# Designing a minibinder against an exopolysaccharide regulator

Target, the exopolysaccharide production negative regulator of Rhizobium meliloti: TAAGPARAFDPGAGVTKESGPFALFKFGFSAYKSGRKDEAVEAYRYAAEKGHTGSRWALANMYAYGDGVAENDLEAFKIYSEIAQQGVEPGSEDTGYFVNALISLAGYYRRGIPDTPVRSDLSQARQLYFQAASTFGVAEAQFQLARMLLSGEGGSVNVQQAKKWLNRARKNGHAGAMGVFGNVIFQEGQTARGLAYMTAALGQCSPKDRPWLQAMQEQAFSLATEDDRRVAITMSQNMHLQNDDD

Starting minibinder, 69 residues: MIDRFFDDGFFSFYFLDDEDAPGVSFFFYFPTDDGVYFSFYDDDGRHLLSVIAPSPDEDTIRRLIAELR

A model of the two together, with the target as the first chain:
């Protein structure tokens, strides 16, 4: 424009750095949808400073994924930590943001953040996943907690408890959990049934999970007999997420 | 058409057209023990509704949006 950059705000509509958090969010959200993500980040930053939880969450995600800003896991971690420490009233409007913050933080504590003071803390990761999995019943947290129990991250290996969490997440519609549950029971000797769950999971998963589920399923199939493979393929056709109580 | 804004595999976040859902700008969902938790917002980021539904399929989402009008 001839008047200079439309930086973070809309002076013609009266939106400035001093505007209320909802006006700042509205401008930021509009900028985001329009592809002006640098303006969105700036507006979200001011709205977050004024206590707008949605802006806080949006900003953290943009940093976490490098969406419109350079990826910055430490900044995302700090914001998610603020959301988690604020807490949530049971059943309140902020439940979703709080749950997301718990799971995101657990992921950071599981891996640590390279080149920052945030070190891996597997006990903390397990505790955060447990809170989301148990108190809030979140399928993703149930899945991640189960994976930690299978590997002994943050404690002892506990296959039976992992199976319980995996089965719970699977019944809640989690394809990754279905696949991992299948692999566990495959290794325990329920060969055809385990293969069937892995095959069904592969057919129902999101694209981002397909590569690792496919690798797991192919490895298990390569170890199985021809008879078990045939039974598994037939059985998998009747295994659907959300309504499979077997 | 509902456009996906963000999806990290556990937290799905969607934009809505004004034509499809006047006054409803975005929502997210995730599965829980009680069903699929949905939360809907306007373009100020104000919370409009949180609800548990049996499925995240498109028919269910459209029904929930219709209830908000």
């Amino acid at each position: 424009t001839a008047a200079g950059p439309a930086r973070a705000f809309d002076p013609g509509a009266g939106v400035t750095k001093e505007s209320g958090p909802f006006a700042l969010f509205k401008f930021g959200f509009s900028a985001y949808k329009s592809g002006r993500k640098d303006e969105a980040v700036e507006a979200y930053r001011y709205a977050a400073e004024k206590g707008h939880t949605g802006s806080r969450w949006a900003l953290a995600n943009m940093y976490a994924y490098g969406d419109g800003v350079a990826e910055n896991d430490l900044e995302a971690f700090k914001i998610y930590s603020e959301i988690a420490q604020q807490g949530v009233e049971p059943g309140s409007e902020d439940t979703g943001y709080f749950v997301n913050a718990l799971i995101s933080l657990a992921g950071y504590y599981r891996r640590g953040i390279p080149d920052t003071p945030v070190r891996s803390d597997l006990s903390q990761a397990r505790q955060l996943y447990f809170q989301a999995a148990s108190t809030f019943g979140v399928a993703e947290a149930q899945f991640q907690l189960a994976r930690m129990l299978l590997s002994g991250e943050g404690g002892s290996v506990n296959v039976q408890q992992a199976k319980k969490w995996l089965n719970r997440a699977r019944k809640n519609g989690h394809a990754g959990a279905m696949g991992v549950f299948g692999n566990v029971i495959f290794q325990e000797g329920q060969t055809a049934r385990g293969l069937a769950y892995m095959t069904a999971a592969l057919g129902q998963c999101s694209p981002k999970d397909r590569p690792w589920l496919q690798a797991m399923q192919e490895q298990a199939f390569s170890l199985a007999t021809e008879d078990d493979r045939r039974v598994a393929i037939t059985m998998s056709q009747n295994m659907h997420l959300q309504n499979d109580d077997d | 058409m509902i456009d996906r804004f963000f999806d990290d595999g556990f937290f799905s976040f969607y934009f809505l057209d004004d034509e499809d859902a006047p006054g409803v700008s975005f929502f997210f969902y995730f599965p829980t023990d009680d069903g699929v938790y949905f939360s809907f917002y306007d373009d100020d980021g104000r919370h409009l509704l949180s609800v548990i539904a049996p499925s995240p399929d498109e028919d269910t989402i459209r029904r929930l949006i219709a209830e908000l009008r």

The site is largely helical. The binder's phenylalanine-rich strands cover target residues including Phe29, Tyr32, Trp57 and Tyr97, while the end of strand 3 and the following loop meet the target's Gly137 to Ala139. Nothing here is measured: the structures and all effects on binding are computed.

Each mutant is made from, and compared with, the incumbent, the best design so far. All replacements are in the binder; three-letter names denote target residues unless marked otherwise.

## The aromatic face and its edges

What happens on changing phenylalanine 11 to methionine, where the ring rests on Trp57 and Asn100?

Prediction: Binding is essentially unchanged in silico, and the starting design stays. Methionine reaches both partners, suggesting that a flexible hydrophobic chain can stand in for this strand 2 ring.

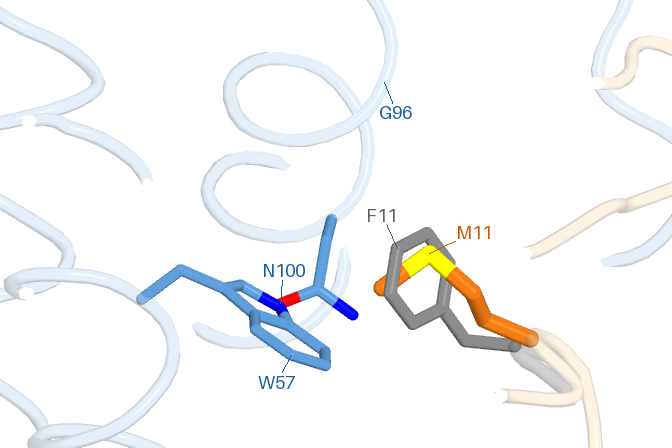
Phenylalanine 11 (gray) to methionine (orange), with target residues Trp57, Gly96 and Asn100 (blue). These views use one predicted model apiece and draw its polar contacts as dashes; only those that persist from model to model count as bonds in the text.

What about aspartate 43 to tyrosine, at a loop position lying against Lys26?

Prediction: The mutant performs about as well as the incumbent and is not kept. Tyrosine only grazes Phe25, Lys26 and Lys33, apparently finding no snug seat.

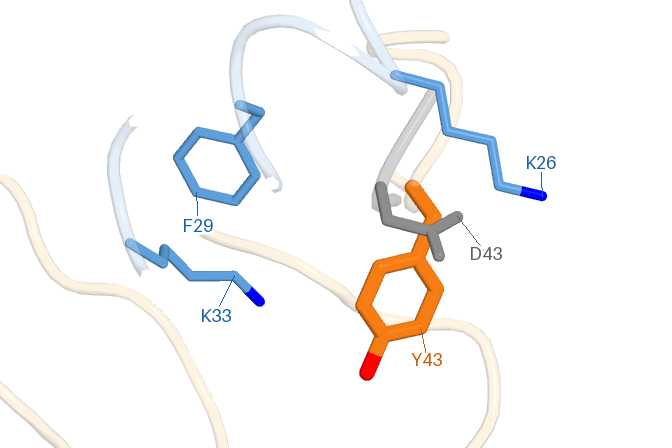
Aspartate 43 to tyrosine, with Lys26, Phe29 and Lys33.

How does proline 31 to arginine fare, where the backbone of strand 3 hydrogen-bonds to that of Ala139?

Prediction: It outperforms in silico and becomes the incumbent. Arginine preserves the backbone bond and also settles against Gly173, so its longer reach may be useful.

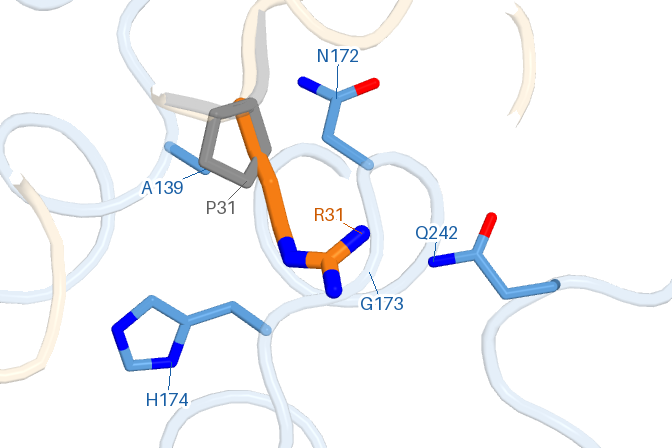
Proline 31 to arginine, with Ala139, Asn172 and Gly173.

What follows from phenylalanine 5 to aspartate, where the strand 1 ring leans on Tyr32?

Prediction: The replacement is predicted to weaken binding and is dropped. Aspartate still touches Tyr32 and adds a hydrogen bond to it, but binder Phe6 loses Tyr65 and binder Phe11 loses Trp57. A small, charged group probably suits this aromatic patch poorly.

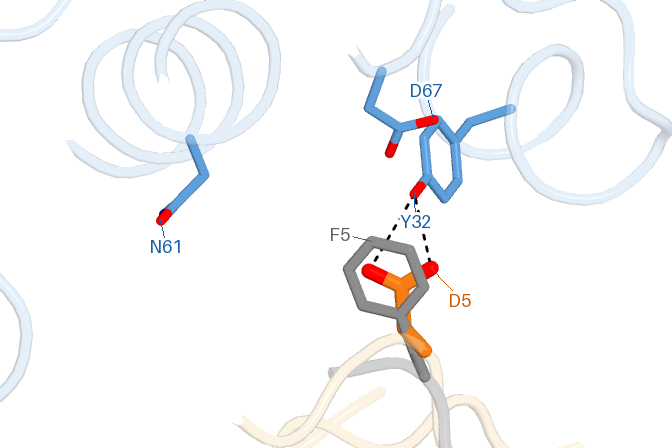
Phenylalanine 5 to aspartate, with Tyr32, Asn61 and Asp67.

## The loops and neighboring strands

What does threonine 32 to valine do, where the binder's loop only brushes Phe136 through Ala139 and Asn172?

Prediction: Valine is predicted to strengthen binding and is carried forward. It nestles against Gly137 and Val138, and binder Asp33 gains a backbone hydrogen bond to Asn172. Exchanging a hydroxyl for a methyl likely suits this nonpolar surface.

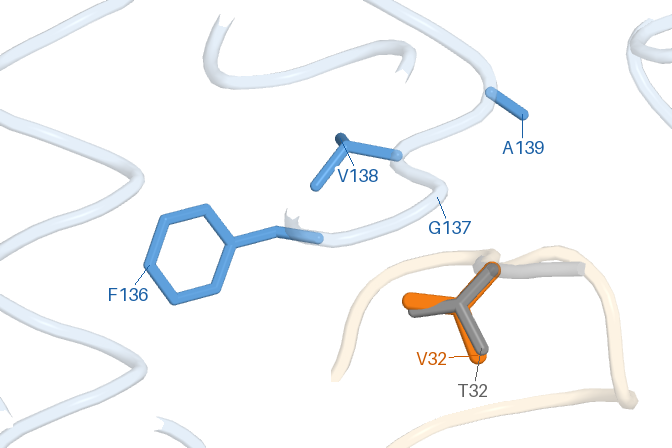
Threonine 32 to valine, with Phe136, Gly137, Val138 and Ala139.

What comes of combining phenylalanine 5 to tyrosine, phenylalanine 13 to methionine and aspartate 43 to glutamate? The rings contact Tyr32 and Trp57 respectively, while the aspartate now just skims Phe25, Lys26 and Phe29.

Prediction: This mutant slightly outperforms in silico, and all three replacements join the incumbent. Tyrosine and methionine keep the old partners, and glutamate forms a salt bridge with Lys26. That charge pair could explain the gain, but no replacement is tested alone.

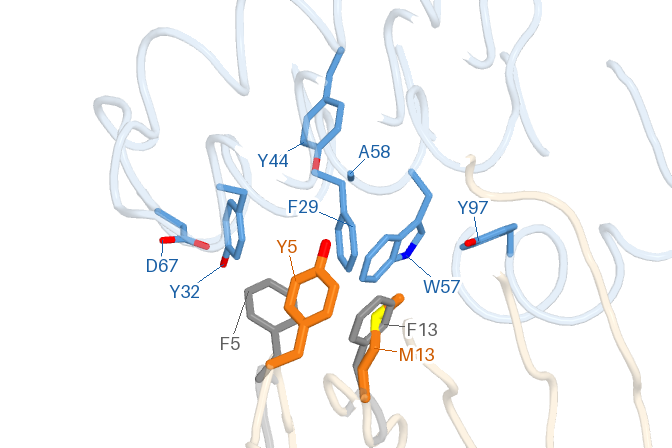
Phenylalanine 5 to tyrosine and phenylalanine 13 to methionine, with Phe29, Tyr32 and Trp57.

What is the effect of histidine 47 to phenylalanine, in a loop touching Glu93?

Prediction: Modelled binding holds level, so histidine stays. Phenylalanine also meets Glu93, suggesting that the contact does not need histidine's polar nitrogens.

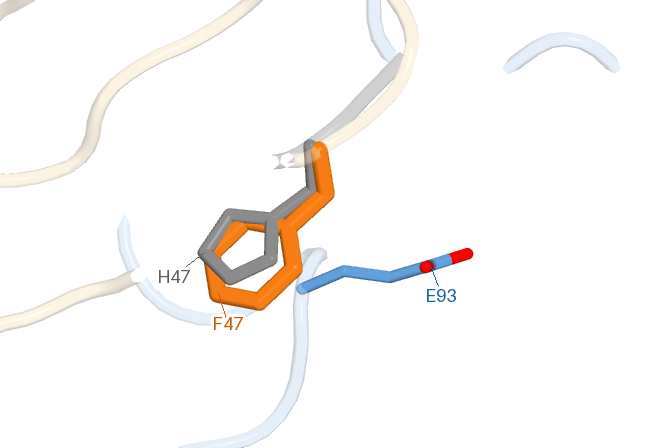
Histidine 47 to phenylalanine, with Glu93.

And tyrosine 37 to arginine, where the strand 4 ring makes only glancing contact with Thr95?

Prediction: The mutant underperforms in silico and is set aside. Arginine sits more fully against Thr95, while binder Phe10 loses Val138. These contacts offer no clear explanation.

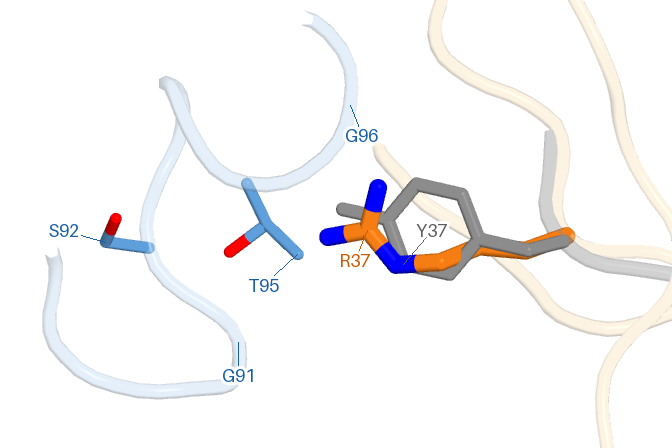
Tyrosine 37 to arginine, with Ser92, Thr95 and Gly96.

What happens with valine 32 to threonine, at the position resting on Gly137 and Val138?

Prediction: Restoring threonine is predicted to weaken binding, so valine remains. The close fit loosens, and binder Asp33 loses its backbone bond to Asn172. This mirrors the earlier result and supports a preference for a nonpolar side chain.

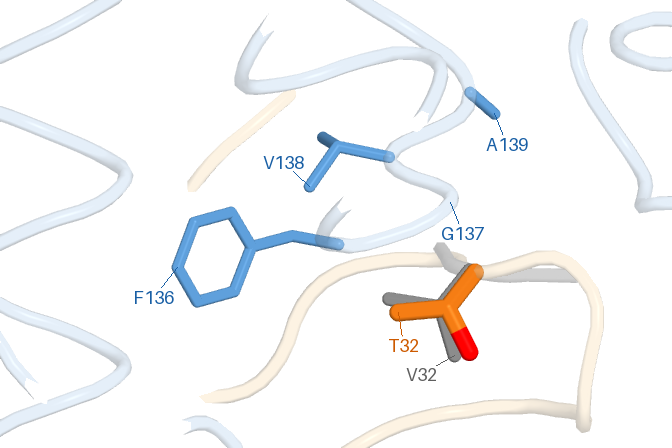
Valine 32 to threonine, with Gly137, Val138 and Ala139.

How do serine 25 to alanine, valine 32 to leucine and arginine 46 to serine fare together? The original serine meets Phe29, the valine Gly137 and Val138, and the arginine Phe22.

Prediction: Little changes in predicted binding, and the incumbent stands. Alanine and leucine retain those partners, leucine adds a backbone bond to Asn172, and the new serine scarcely reaches Phe22. Binder Arg31 shifts from Gly173 to Asp245 and Asp246. Gains and losses may cancel.

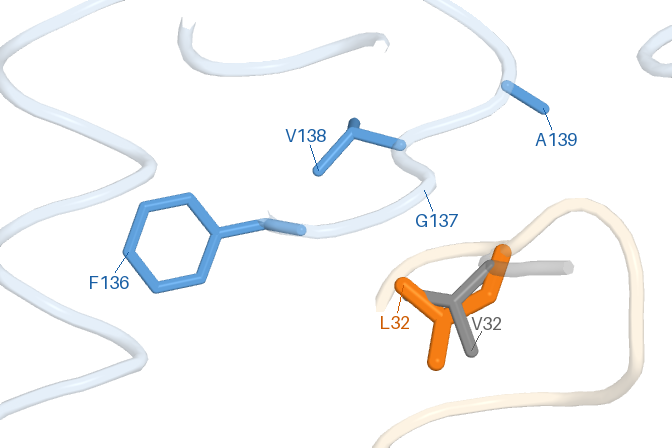
Valine 32 to leucine, with Phe136, Gly137 and Val138.

## Strand 3 and the surrounding sheet

What about arginine 31 to aspartate, where the arginine pairs backbones with Ala139 and now both touches Gly173 and hydrogen-bonds to its backbone?

Prediction: Binding is predicted to weaken greatly, and arginine is retained. The Ala139 bond survives, but the Gly173 contacts vanish, as does binder Asp33's backbone bond to Asn172. Shorter reach and a negative charge near the target's acidic tail may both contribute.

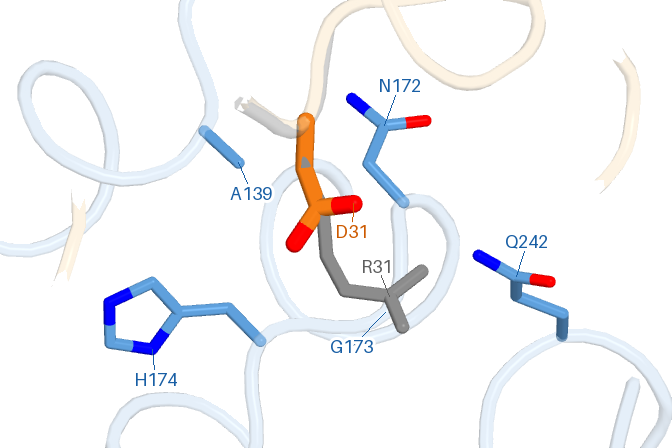
Arginine 31 to aspartate, with Ala139, Asn172 and Gly173.

What does phenylalanine 26 to tyrosine do, where the ring lies against Phe25 and Phe29?

Prediction: The two designs are roughly tied in silico, leaving the incumbent in place. Tyrosine keeps both contacts and hydrogen-bonds to Tyr97. The new bond may merely repay the cost of stripping water from the hydroxyl.

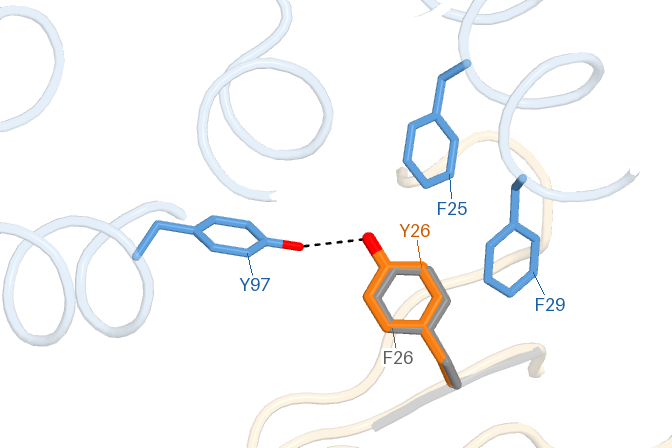
Phenylalanine 26 to tyrosine, with Phe25, Phe29 and Tyr97.

What follows from serine 12 to tyrosine, tyrosine 41 to phenylalanine and histidine 47 to phenylalanine? The serine has no consistent partner, the original tyrosine contacts Tyr97 and hydrogen-bonds to Glu93's backbone, and the histidine touches Glu93.

Prediction: The combination underperforms in silico and is discarded. The new tyrosine hardly meets Ser206, and both phenylalanines keep the packing, but position 41 loses its hydrogen bond. Since the replacement at 47 is neutral alone, that lost bond or the bulk at 12 is the likelier cause.

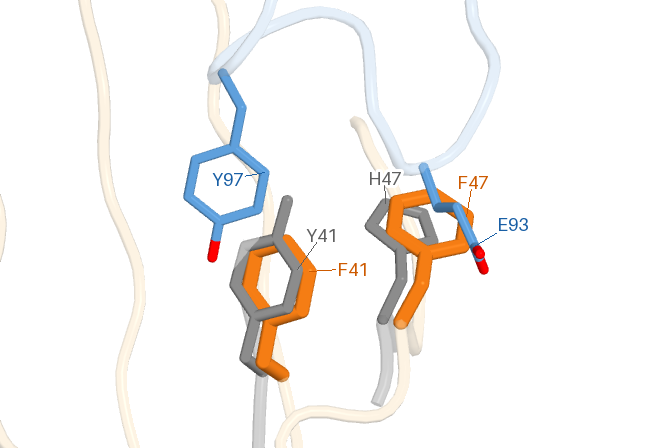
Tyrosine 41 to phenylalanine and histidine 47 to phenylalanine, with Glu93 and Tyr97.

What results from tyrosine 5 to leucine, phenylalanine 11 to tyrosine and tyrosine 37 to threonine? Beforehand, position 5 rests on Tyr32, 11 on Trp57 and Asn100, and 37 lightly on Thr95.

Prediction: The mutant underperforms by a wide margin in silico and is not adopted. Leucine contacts Phe29 and Tyr32, the new tyrosine adds a hydrogen bond to Gly96's backbone, and threonine has no lasting contact. Binder Met13 loses Trp57 and binder Phe15 loses Tyr32. Disturbed packing is a plausible cause, though no single replacement can be blamed.

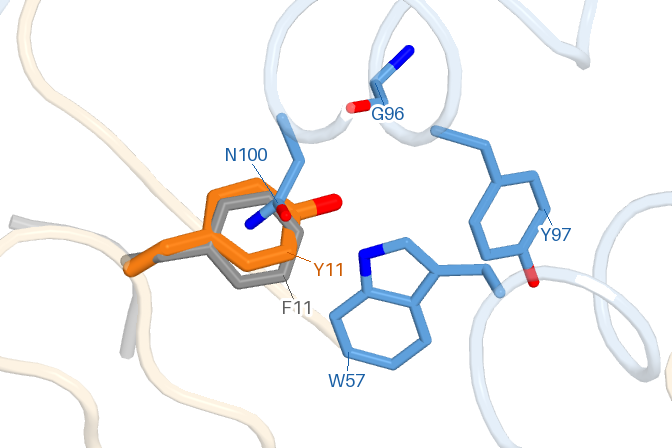
Phenylalanine 11 to tyrosine, with Trp57, Gly96 and Asn100.

And phenylalanine 11 to threonine, glycine 45 to valine and proline 54 to serine? The ring contacts Trp57 and Asn100, the glycine grazes Phe22, Phe25 and His52, and the proline's backbone hydrogen-bonds to Gln242.

Prediction: Together they are predicted to weaken binding sharply, and the incumbent stays. The mutant cannot be placed reliably on the target, so its contacts are unknown. Losing hydrophobic bulk at 11 could be responsible, as could removing a loop-shaping glycine or proline.

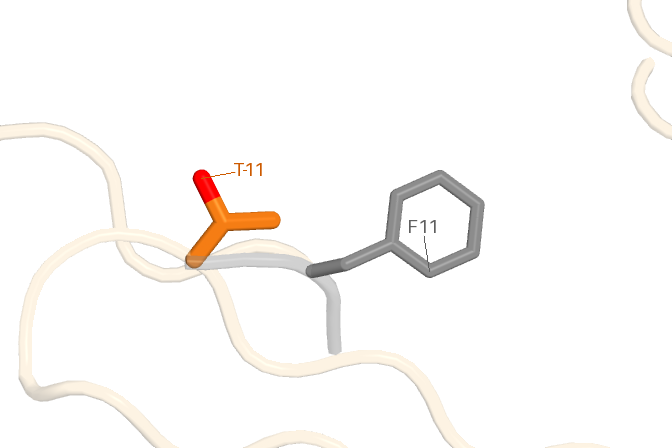
Phenylalanine 11 to threonine, with the old binder overlaid on the new pose and no target residue near enough to draw.

How does arginine 31 to asparagine fare, at the position bonded to the backbones of Ala139 and Gly173?

Prediction: Asparagine underperforms in silico and is not kept. It maintains the Ala139 bond, hydrogen-bonds to the backbones of Asn172 and Gly173, and leans on Asn172 instead of Gly173. Binder Asp33 loses its backbone bond to Asn172. Hydrogen bonding alone apparently cannot replace arginine's length or charge.

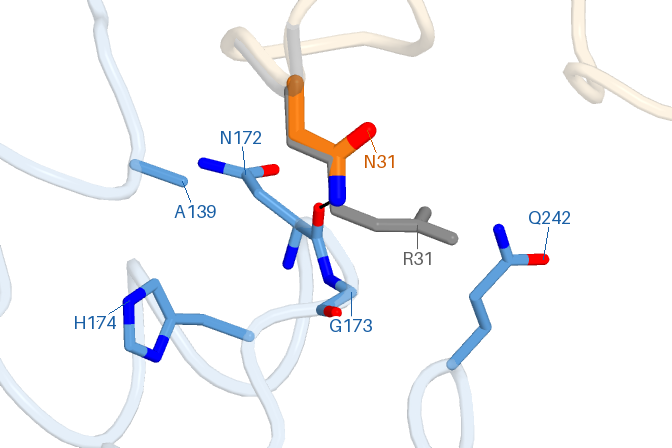
Arginine 31 to asparagine, with Ala139, Asn172 and Gly173.

## The whole interface

The best design overall is the last incumbent: MIDRYFDDGFFSMYFLDDEDAPGVSFFFYFRVDDGVYFSFYDEDGRHLLSVIAPSPDEDTIRRLIAELR

It carries phenylalanine 5 to tyrosine, phenylalanine 13 to methionine, proline 31 to arginine, threonine 32 to valine and aspartate 43 to glutamate. It far outperforms the starting design in silico, and its interface is predicted with confidence.

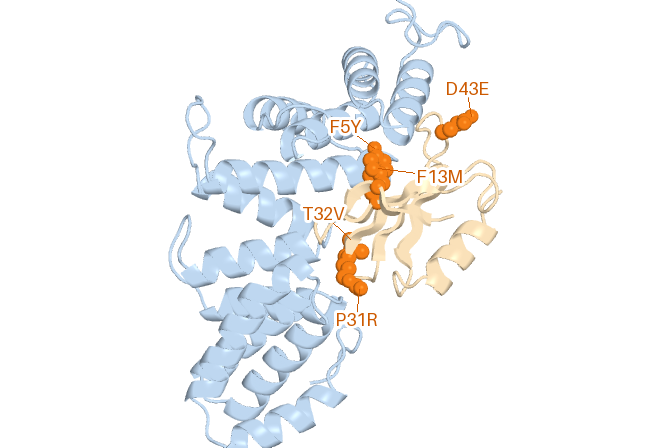
The final complex, with the target pale blue, the binder pale orange and side chains that differ from the start as orange spheres.

What does this target want from a binder?

The predictions favor a broad hydrophobic face, with an aromatic ring at binder position 5 against Tyr32 and large nonpolar side chains at 11 and 13 against Trp57. The binder's Phe6, Phe10, Phe15, Phe28 and Phe30 extend that face, and its Asp33 forms a salt bridge with Arg168, though these are never varied.

The clearest preferences are arginine at 31, reaching Gly173, and nonpolar valine at 32, against Gly137 and Val138. Glutamate at 43 beside Lys26 and tyrosine at 41 beside Glu93 have support only from combined replacements.

The predictions disfavor aspartate at 5, aspartate or asparagine at 31, threonine at 32 and arginine at 37. They also caution against pursuing hydrogen bonds for their own sake, since new ones from aspartate at 5, tyrosine at 26 and asparagine at 31 come with no gain in computed binding.